The target is a nuclease from Micrococcales, possibly a single domain of it: MSNPSRTDVLPIQEVVAKASPSAWLDGLVLSSRPAELTVVLLDGGVRTLTTGAGAPVGEPVAVHPVAELVAVGGVWFSARAEVAVEA

The starting binder is a 120-residue nanobody (VHH): QVQLQESGGGLVQPGGSLRLSCTASESNVRFLLMGWYRQISGKERELVARIMLSTGATDYSDSVKGRFTITRDNTKNTVYLQMNSLKRGDTAVYYCNAYYLRGGEVYEIWGQGTQVTVSS

Co-folded model of the target and the binder:
């Protein structure tokens, strides 16, 4: 079964992310469901992301909240933050 | 059972320094992310500093940047918080926080807290 490697990233998202590299936030995956990742970020935030990206629990990721992206293994995916999940 | 043990809190004058340490009591699980939060009386708990153990990447709240430094010792599952140039506003209970992987799941755990009091 092939893994979807295609990104759903629009050109404008790529432009925004490249223009604001300091906005990337490192984190790790807390849970993964179809079309949904929950991550904890170094800045202390827990985010639930609607995204086509998949990753195992515990996987390091990075999130660009301005460009609405998540990076998994260096690959960028569209990722829209939902209402914050509080601990 | 995994537990976090904090030490290094206490009473210090403004401008002084303290070093907090936090050690996981069990070393047979994989710790991923460790750090420090604090709760100033009457306020919500806030992040102070955090380190990703696999990469060494760190983050600090703006209120402590340049004054506090988080470091790690992965061989002992320990993180340290060096707190310099302490101010009265740093008075709080400091909690160690960690995320660890066991059995394919990530768990969050908190220490019991250590009091830091900055007072002349």
């Amino acid at each position: 079964m092939s893994n979807p490697s295609r990104t759903d990233v629009l050109p404008i998202q790529e432009v925004v992310a490249k223009a604001s590299p300091s906005a990337w936030l490192d984190g790790l995956v807390l849970s993964s469901r179809p079309a949904e990742l929950t991550v904890v970020l170094l800045d202390g935030g827990v985010r639930t992301l609607t995204t086509g990206a998949g990753a195992p629990v515990g996987e390091p990721v990075a999130v660009h909240p301005v460009a609405e992206l998540v990076a998994v293994g260096g690959v960028w995916f569209s990722a829209r933050a939902e209402v914050a999940v509080e601990a | 059972q995994v537990q976090l043990q904090e030490s290094g809190g206490g009473l210090v004058q403004p401008g002084g320094s303290l070093r907090l340490s936090c050690t996981a009591s069990e070393s047979n699980v994989r710790f991923l992310l460790m750090g420090w939060y604090r709760q100033i009386s009457g306020k919500e708990r806030e992040l102070v500093a955090r380190i990703m153990l696999s990469t060494g990447a760190t983050d600090y709240s703006d209120s402590v940047k340049g004054r506090f430094t988080i470091t790690r010792d992965n061989t002992k599952n320990t993180v340290y918080l060096q707190m310099n140039s302490l101010k009265r506003g740093d008075t709080a209970v400091y909690y160690c926080n960690a995320y660890y992987l066991r059995g394919g799941e990530v768990y969050e755990i908190w220490g019991q807290g250590t009091q830091v009091t900055v007072s002349s």

The site is a largely nonpolar patch on the target, made of strand residues Asp26 to Leu30, Val40, Leu41, Gly44, Gly58 and Pro60, and loop residues Leu42, Asp43 and Val57. Numbering is sequential along each chain and follows no antibody scheme. All structures and outcomes here are computed predictions, not assay results.

In the starting model, the binder's CDR1 places Leu32 and Leu33 on target Leu28, with Leu33 also reaching Val40. In CDR2, Arg50 hydrogen-bonds to the backbone of target Leu41 and lies against Leu42, Met52 covers Asp26 and Gly27, and Asp59 meets Leu42 and Asp43. Framework Leu47 also touches target Asp43. From CDR3, Tyr99 rests on target Leu30 and Val40, and Val106 on Leu30 and Val57. Every substitution below is in the binder.

## Trial 1: Leu101Ile

The Leu101Ile variant is predicted to engage the target about as strongly as the starting design. In CDR3, leucine only grazes target Val57, whereas isoleucine settles against it. The closer fit brings no clear benefit, and Leu101 stays.

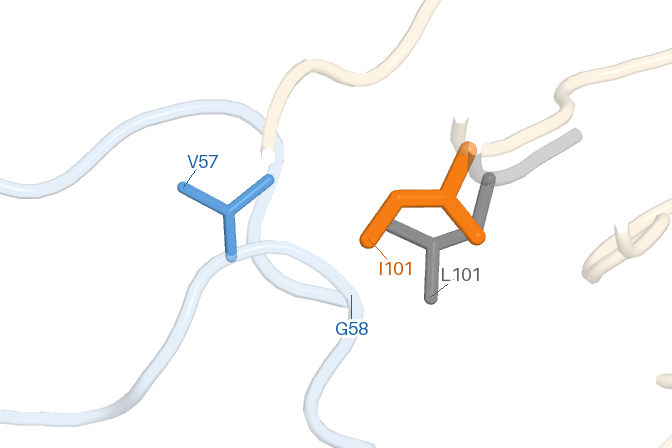
Leu101Ile beside target Val57 and Gly58, with the old side chain gray, the new one orange and the target's residues blue. Dashes in these pictures mark polar contacts in a single prediction; some don't hold up in repeat predictions, and the text doesn't count them.

## Trial 2: Tyr99Phe

With Tyr99Phe, predicted affinity is maintained. Both rings lie on target Leu30 and Val40, which suggests that this CDR3 contact does not depend on the hydroxyl. The design keeps Tyr99.

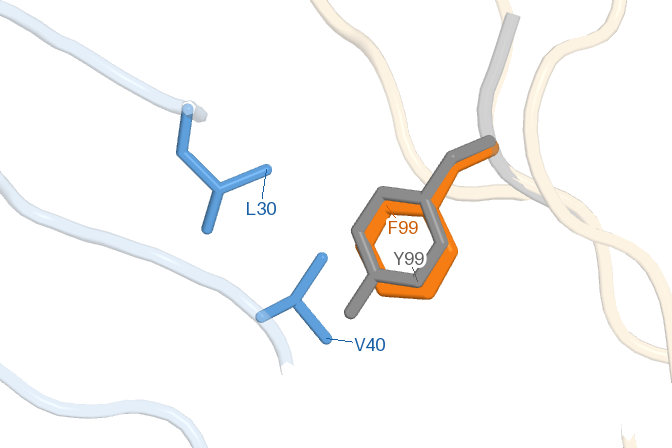
Tyr99Phe with target Leu30 and Val40.

## Trial 3: Met52Asn

If the binder takes on Met52Asn, its predicted engagement is impaired. Methionine lies across target Asp26 and Gly27, while the asparagine variant cannot be placed reliably. A short polar amide probably covers this stretch of strand less well than a longer nonpolar side chain. Met52 stays.

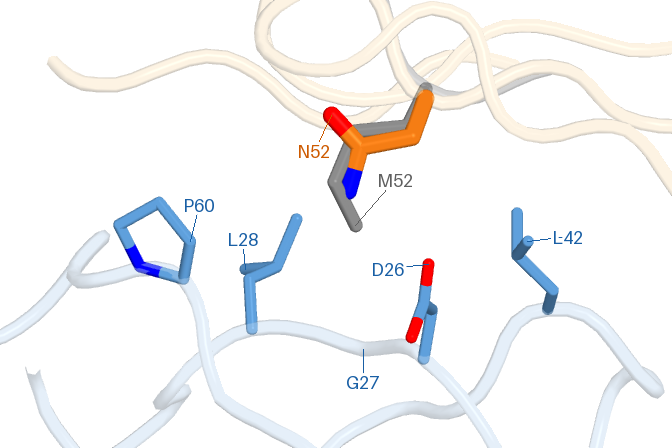
Met52Asn with target Asp26, Gly27, Leu28, Leu42 and Pro60.

## Trial 4: Leu32Pro

The Leu32Pro variant's engagement is expected to remain steady. Proline preserves the CDR1 contact with target Leu28, and binder Leu101 picks up target Gly58. A compact nonpolar residue seems sufficient here, but the substitution is not carried forward.

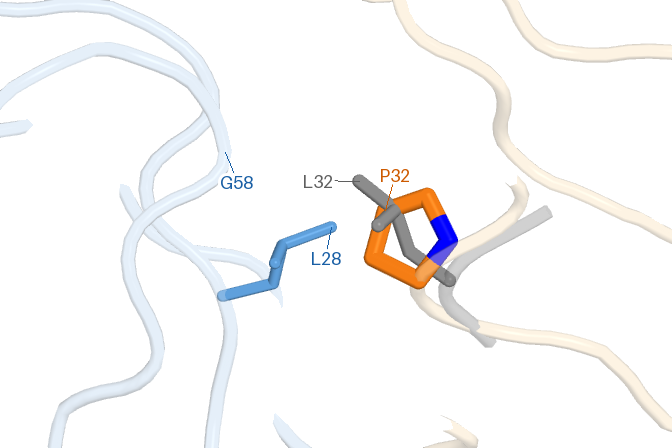
Leu32Pro with target Leu28 and Gly58.

## Trial 5: Leu32Tyr

Per the model, Leu32Tyr probably impairs recognition of the target severely. Leucine sits on target Leu28, but with tyrosine no dependable arrangement of the complex emerges. Since both leucine and proline fit, the large ring may be too bulky for the space. Leu32 stays.

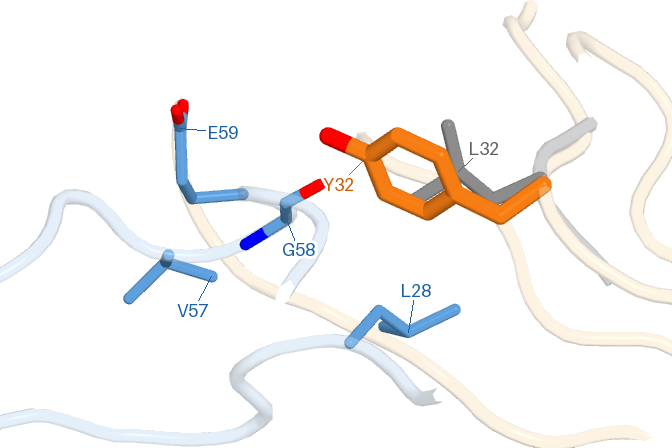
Leu32Tyr, laid onto the earlier design's pose, with target Leu28, Val57, Gly58 and Glu59.

## Trial 6: Leu101Tyr

The Leu101Tyr variant is predicted to engage the target more strongly than the starting design. Tyrosine rests against target Val57, which leucine only brushes, and binder Met52 gains a contact with target Leu28. Isoleucine also reaches Val57 without helping, so that contact alone is unlikely to be the reason. This variant becomes the best design so far.

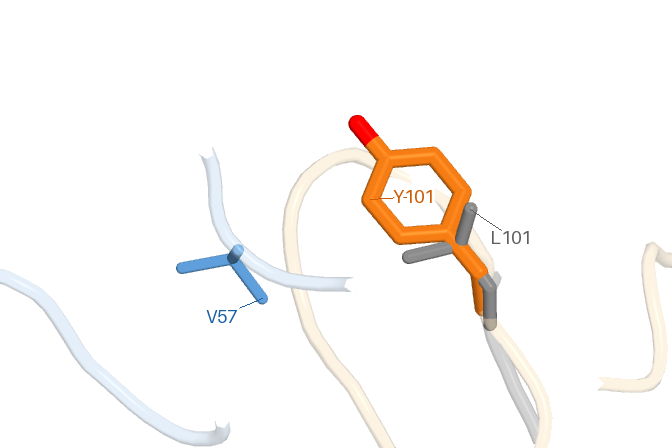
Leu101Tyr with target Val57.

## Trial 7: Leu33Gln

With Leu33Gln, predicted affinity worsens sharply. Leucine in CDR1 spans target Leu28 and Val40, whereas the glutamine variant has no trustworthy placement. An amide between these nonpolar side chains would likely give up water without finding hydrogen-bond partners. The substitution is dropped.

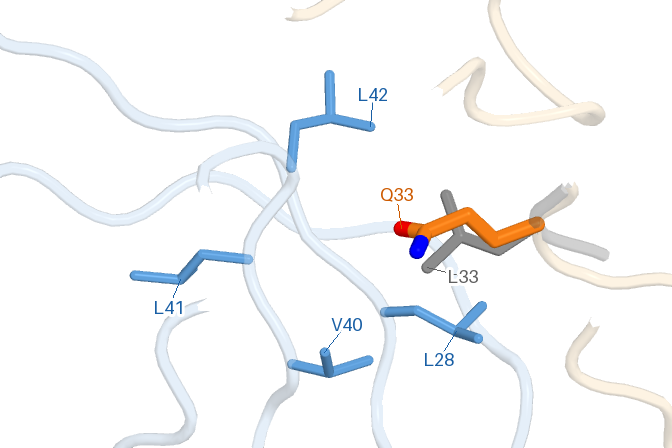
Leu33Gln, laid onto the earlier design's pose, with target Leu28, Val40, Leu41 and Leu42.

## Trial 8: Tyr99Met

If the binder takes on Tyr99Met, its engagement is expected to weaken. Tyrosine covers target Leu30 and Val40, and without it the binder's position becomes uncertain. Phenylalanine is tolerated here, so a flat, rigid ring appears to offer something that a flexible nonpolar chain does not. Tyr99 stays.

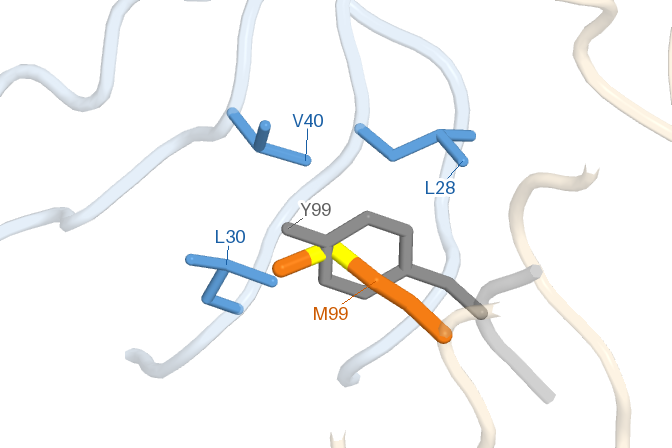
Tyr99Met with target Leu28, Leu30 and Val40.

## Trial 9: Tyr101Phe

The Tyr101Phe variant's predicted engagement fades. Phenylalanine keeps the contact with target Val57 and adds Gly58, so the contacts do not explain the decline. The hydroxyl may matter when a ring occupies this position, although no hydrogen bond to the target is seen. Tyr101 stays.

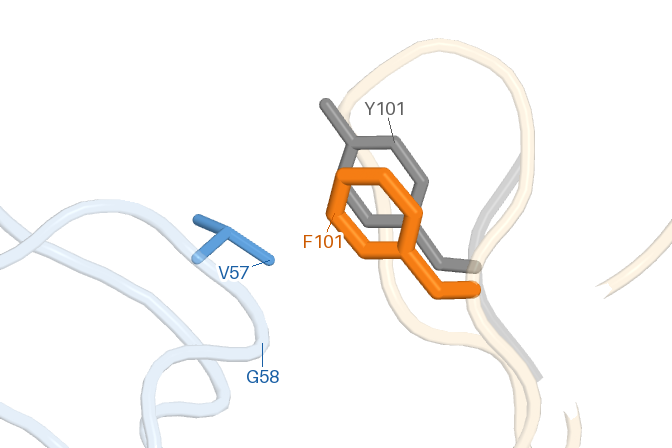
Tyr101Phe with target Val57 and Gly58.

## Trial 10: Ala57Val

Per the model, Ala57Val probably impairs recognition of the target. In the binder's CDR2, alanine lies against target Asp26, while valine meets Leu42 instead. That pairing looks chemically suitable, but the branched side chain may disturb how the loop sits. The binder keeps Ala57.

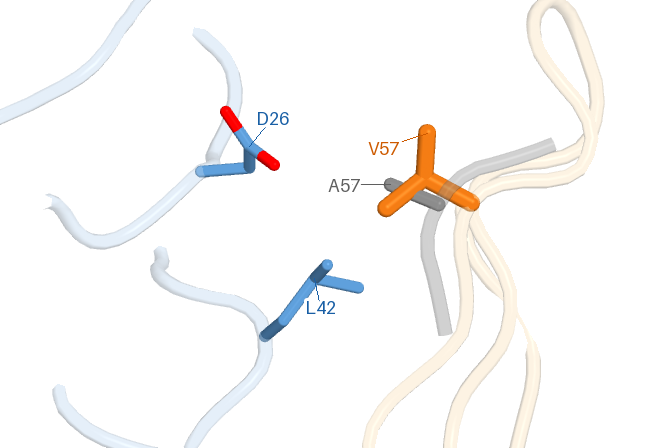
Binder Ala57Val with target Asp26 and Leu42.

## Trial 11: Leu33Met

The Leu33Met variant is predicted to engage the target more strongly than the best design so far. Methionine keeps the contact with target Leu28 and trades Val40 for Leu42. Unlike glutamine it is nonpolar, and its unbranched chain may fit between the target's leucines better than leucine does. Met33 is carried forward with Tyr101.

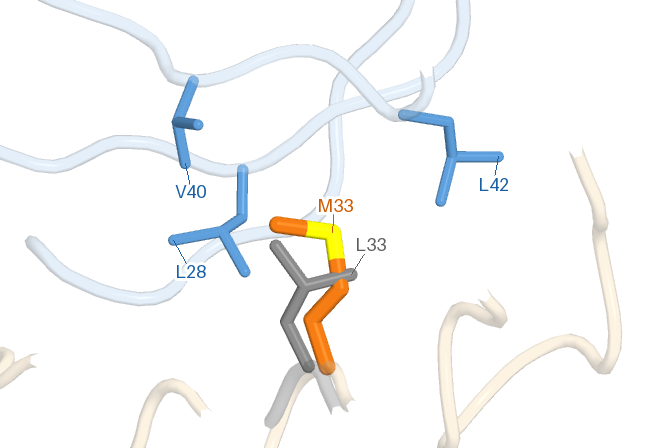
Leu33Met with target Leu28, Val40 and Leu42.

## Trial 12: Arg50Asn

With Arg50Asn, predicted affinity improves. By this stage Arg50 lies against target Leu42 but no longer has its hydrogen bond to Leu41. Asparagine keeps the Leu42 contact and hydrogen-bonds to that residue's backbone, while binder Asp59 loses touch with target Asp43. A short neutral amide with a backbone partner plausibly suits this spot better than a long charged side chain. Asn50 joins Met33 and Tyr101 in the best design so far.

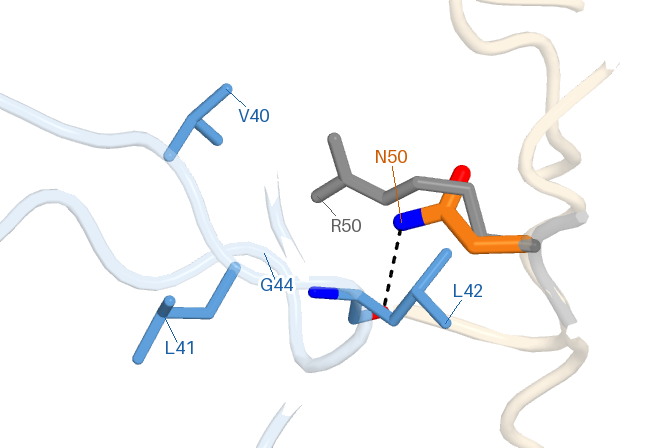
Arg50Asn with target Val40, Leu41, Leu42 and Gly44.

## Trial 13: Met52Leu

If the binder takes on Met52Leu, its predicted engagement is preserved. Methionine now touches target Gly27, Leu28 and Leu42. Leucine gives up Leu42 but holds the others, and binder Ala57 gains a contact with target Asp26. Set beside the asparagine result, this suggests that nonpolar bulk matters more than exact shape. Met52 stays.

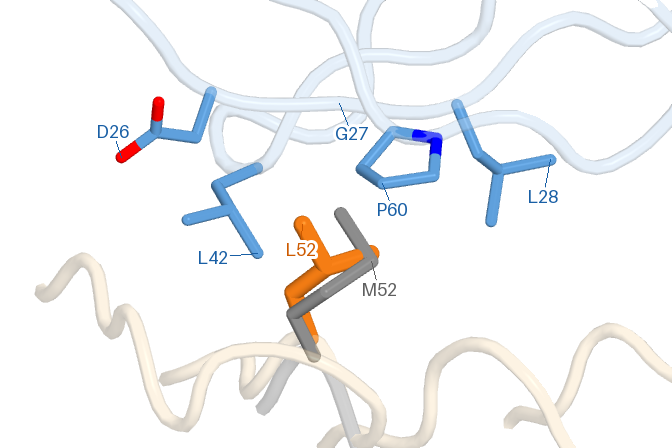
Met52Leu with target Asp26, Gly27, Leu28, Leu42 and Pro60.

## Trial 14: Tyr101Ile

The Tyr101Ile variant's engagement is expected to remain steady. Tyrosine rests on target Val57, whereas isoleucine only skims Val57 and Gly58. The contacts do not explain why this costs so little. Tyrosine's earlier advantage may depend on the rest of the binder, which now carries Met33 and Asn50. Tyr101 is retained.

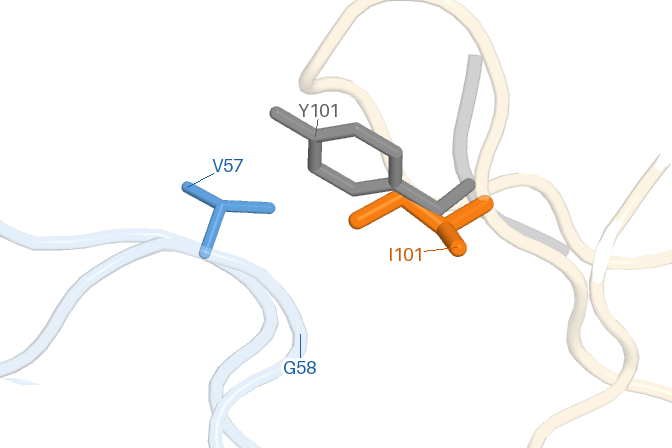
Tyr101Ile with target Val57 and Gly58.

## Trial 15: Thr58Leu

Per the model, Thr58Leu probably leaves recognition of the target intact. Either side chain at this CDR2 position makes only glancing contact with target Leu42, so the added nonpolar bulk seems to go unused. Binder Thr55 and Ala57 gain contacts with target Pro60 and Asp26, respectively, without a clear benefit. Thr58 stays.

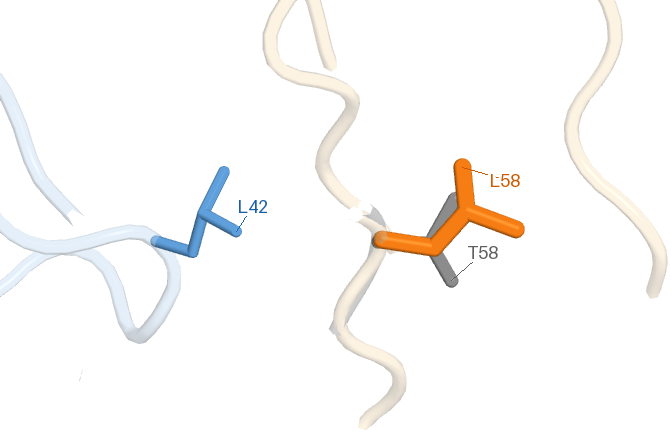
Thr58Leu with target Leu42.

## Trial 16: Ser54Arg

The Ser54Arg variant is predicted to engage the target about as strongly as the best design so far. Both serine and arginine merely brush target Pro60, and binder Met33 loses its contact with target Leu28. This CDR2 position appears to lie at the rim, with room for a long charged side chain. Ser54 stays.

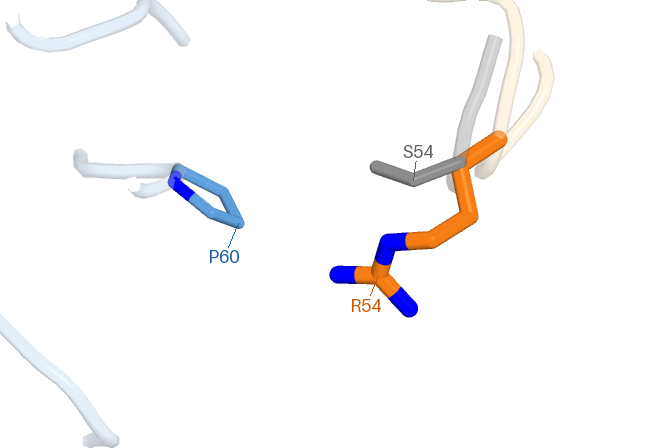
Ser54Arg with target Pro60.

## The final design

The best design overall carries Leu33Met, Arg50Asn and Leu101Tyr. It is predicted to bind far better than the starting design, and its interface is modelled with confidence.

Final sequence: QVQLQESGGGLVQPGGSLRLSCTASESNVRFLMMGWYRQISGKERELVANIMLSTGATDYSDSVKGRFTITRDNTKNTVYLQMNSLKRGDTAVYYCNAYYYRGGEVYEIWGQGTQVTVSS

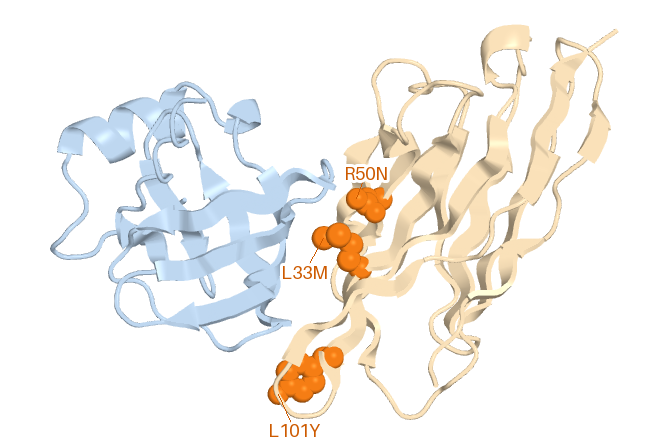
The whole final complex, with the target pale blue, the binder pale orange and the side chains that differ from the start as orange spheres.

## What this target wants

The predictions favor nonpolar coverage of target Leu28, Leu30, Val40, Leu42 and Val57. On the binder, that means leucine or proline at 32, methionine at 33, methionine or leucine at 52, and an aromatic ring at 99. Among polar residues, they favor asparagine over arginine at 50, where it hydrogen-bonds to the backbone of target Leu42.

At binder position 101, beside target Val57, tyrosine is the best-supported choice, although isoleucine matches it once Met33 and Asn50 are present. Binder Leu47, Asp59 and Val106 also contribute contacts but are untested, while positions 54 and 58 are peripheral and tolerate the substitutions tried.

The predictions argue most strongly against tyrosine at binder position 32 and glutamine at 33. They also disfavor asparagine at 52, valine at 57, methionine at 99 and phenylalanine in place of Tyr101.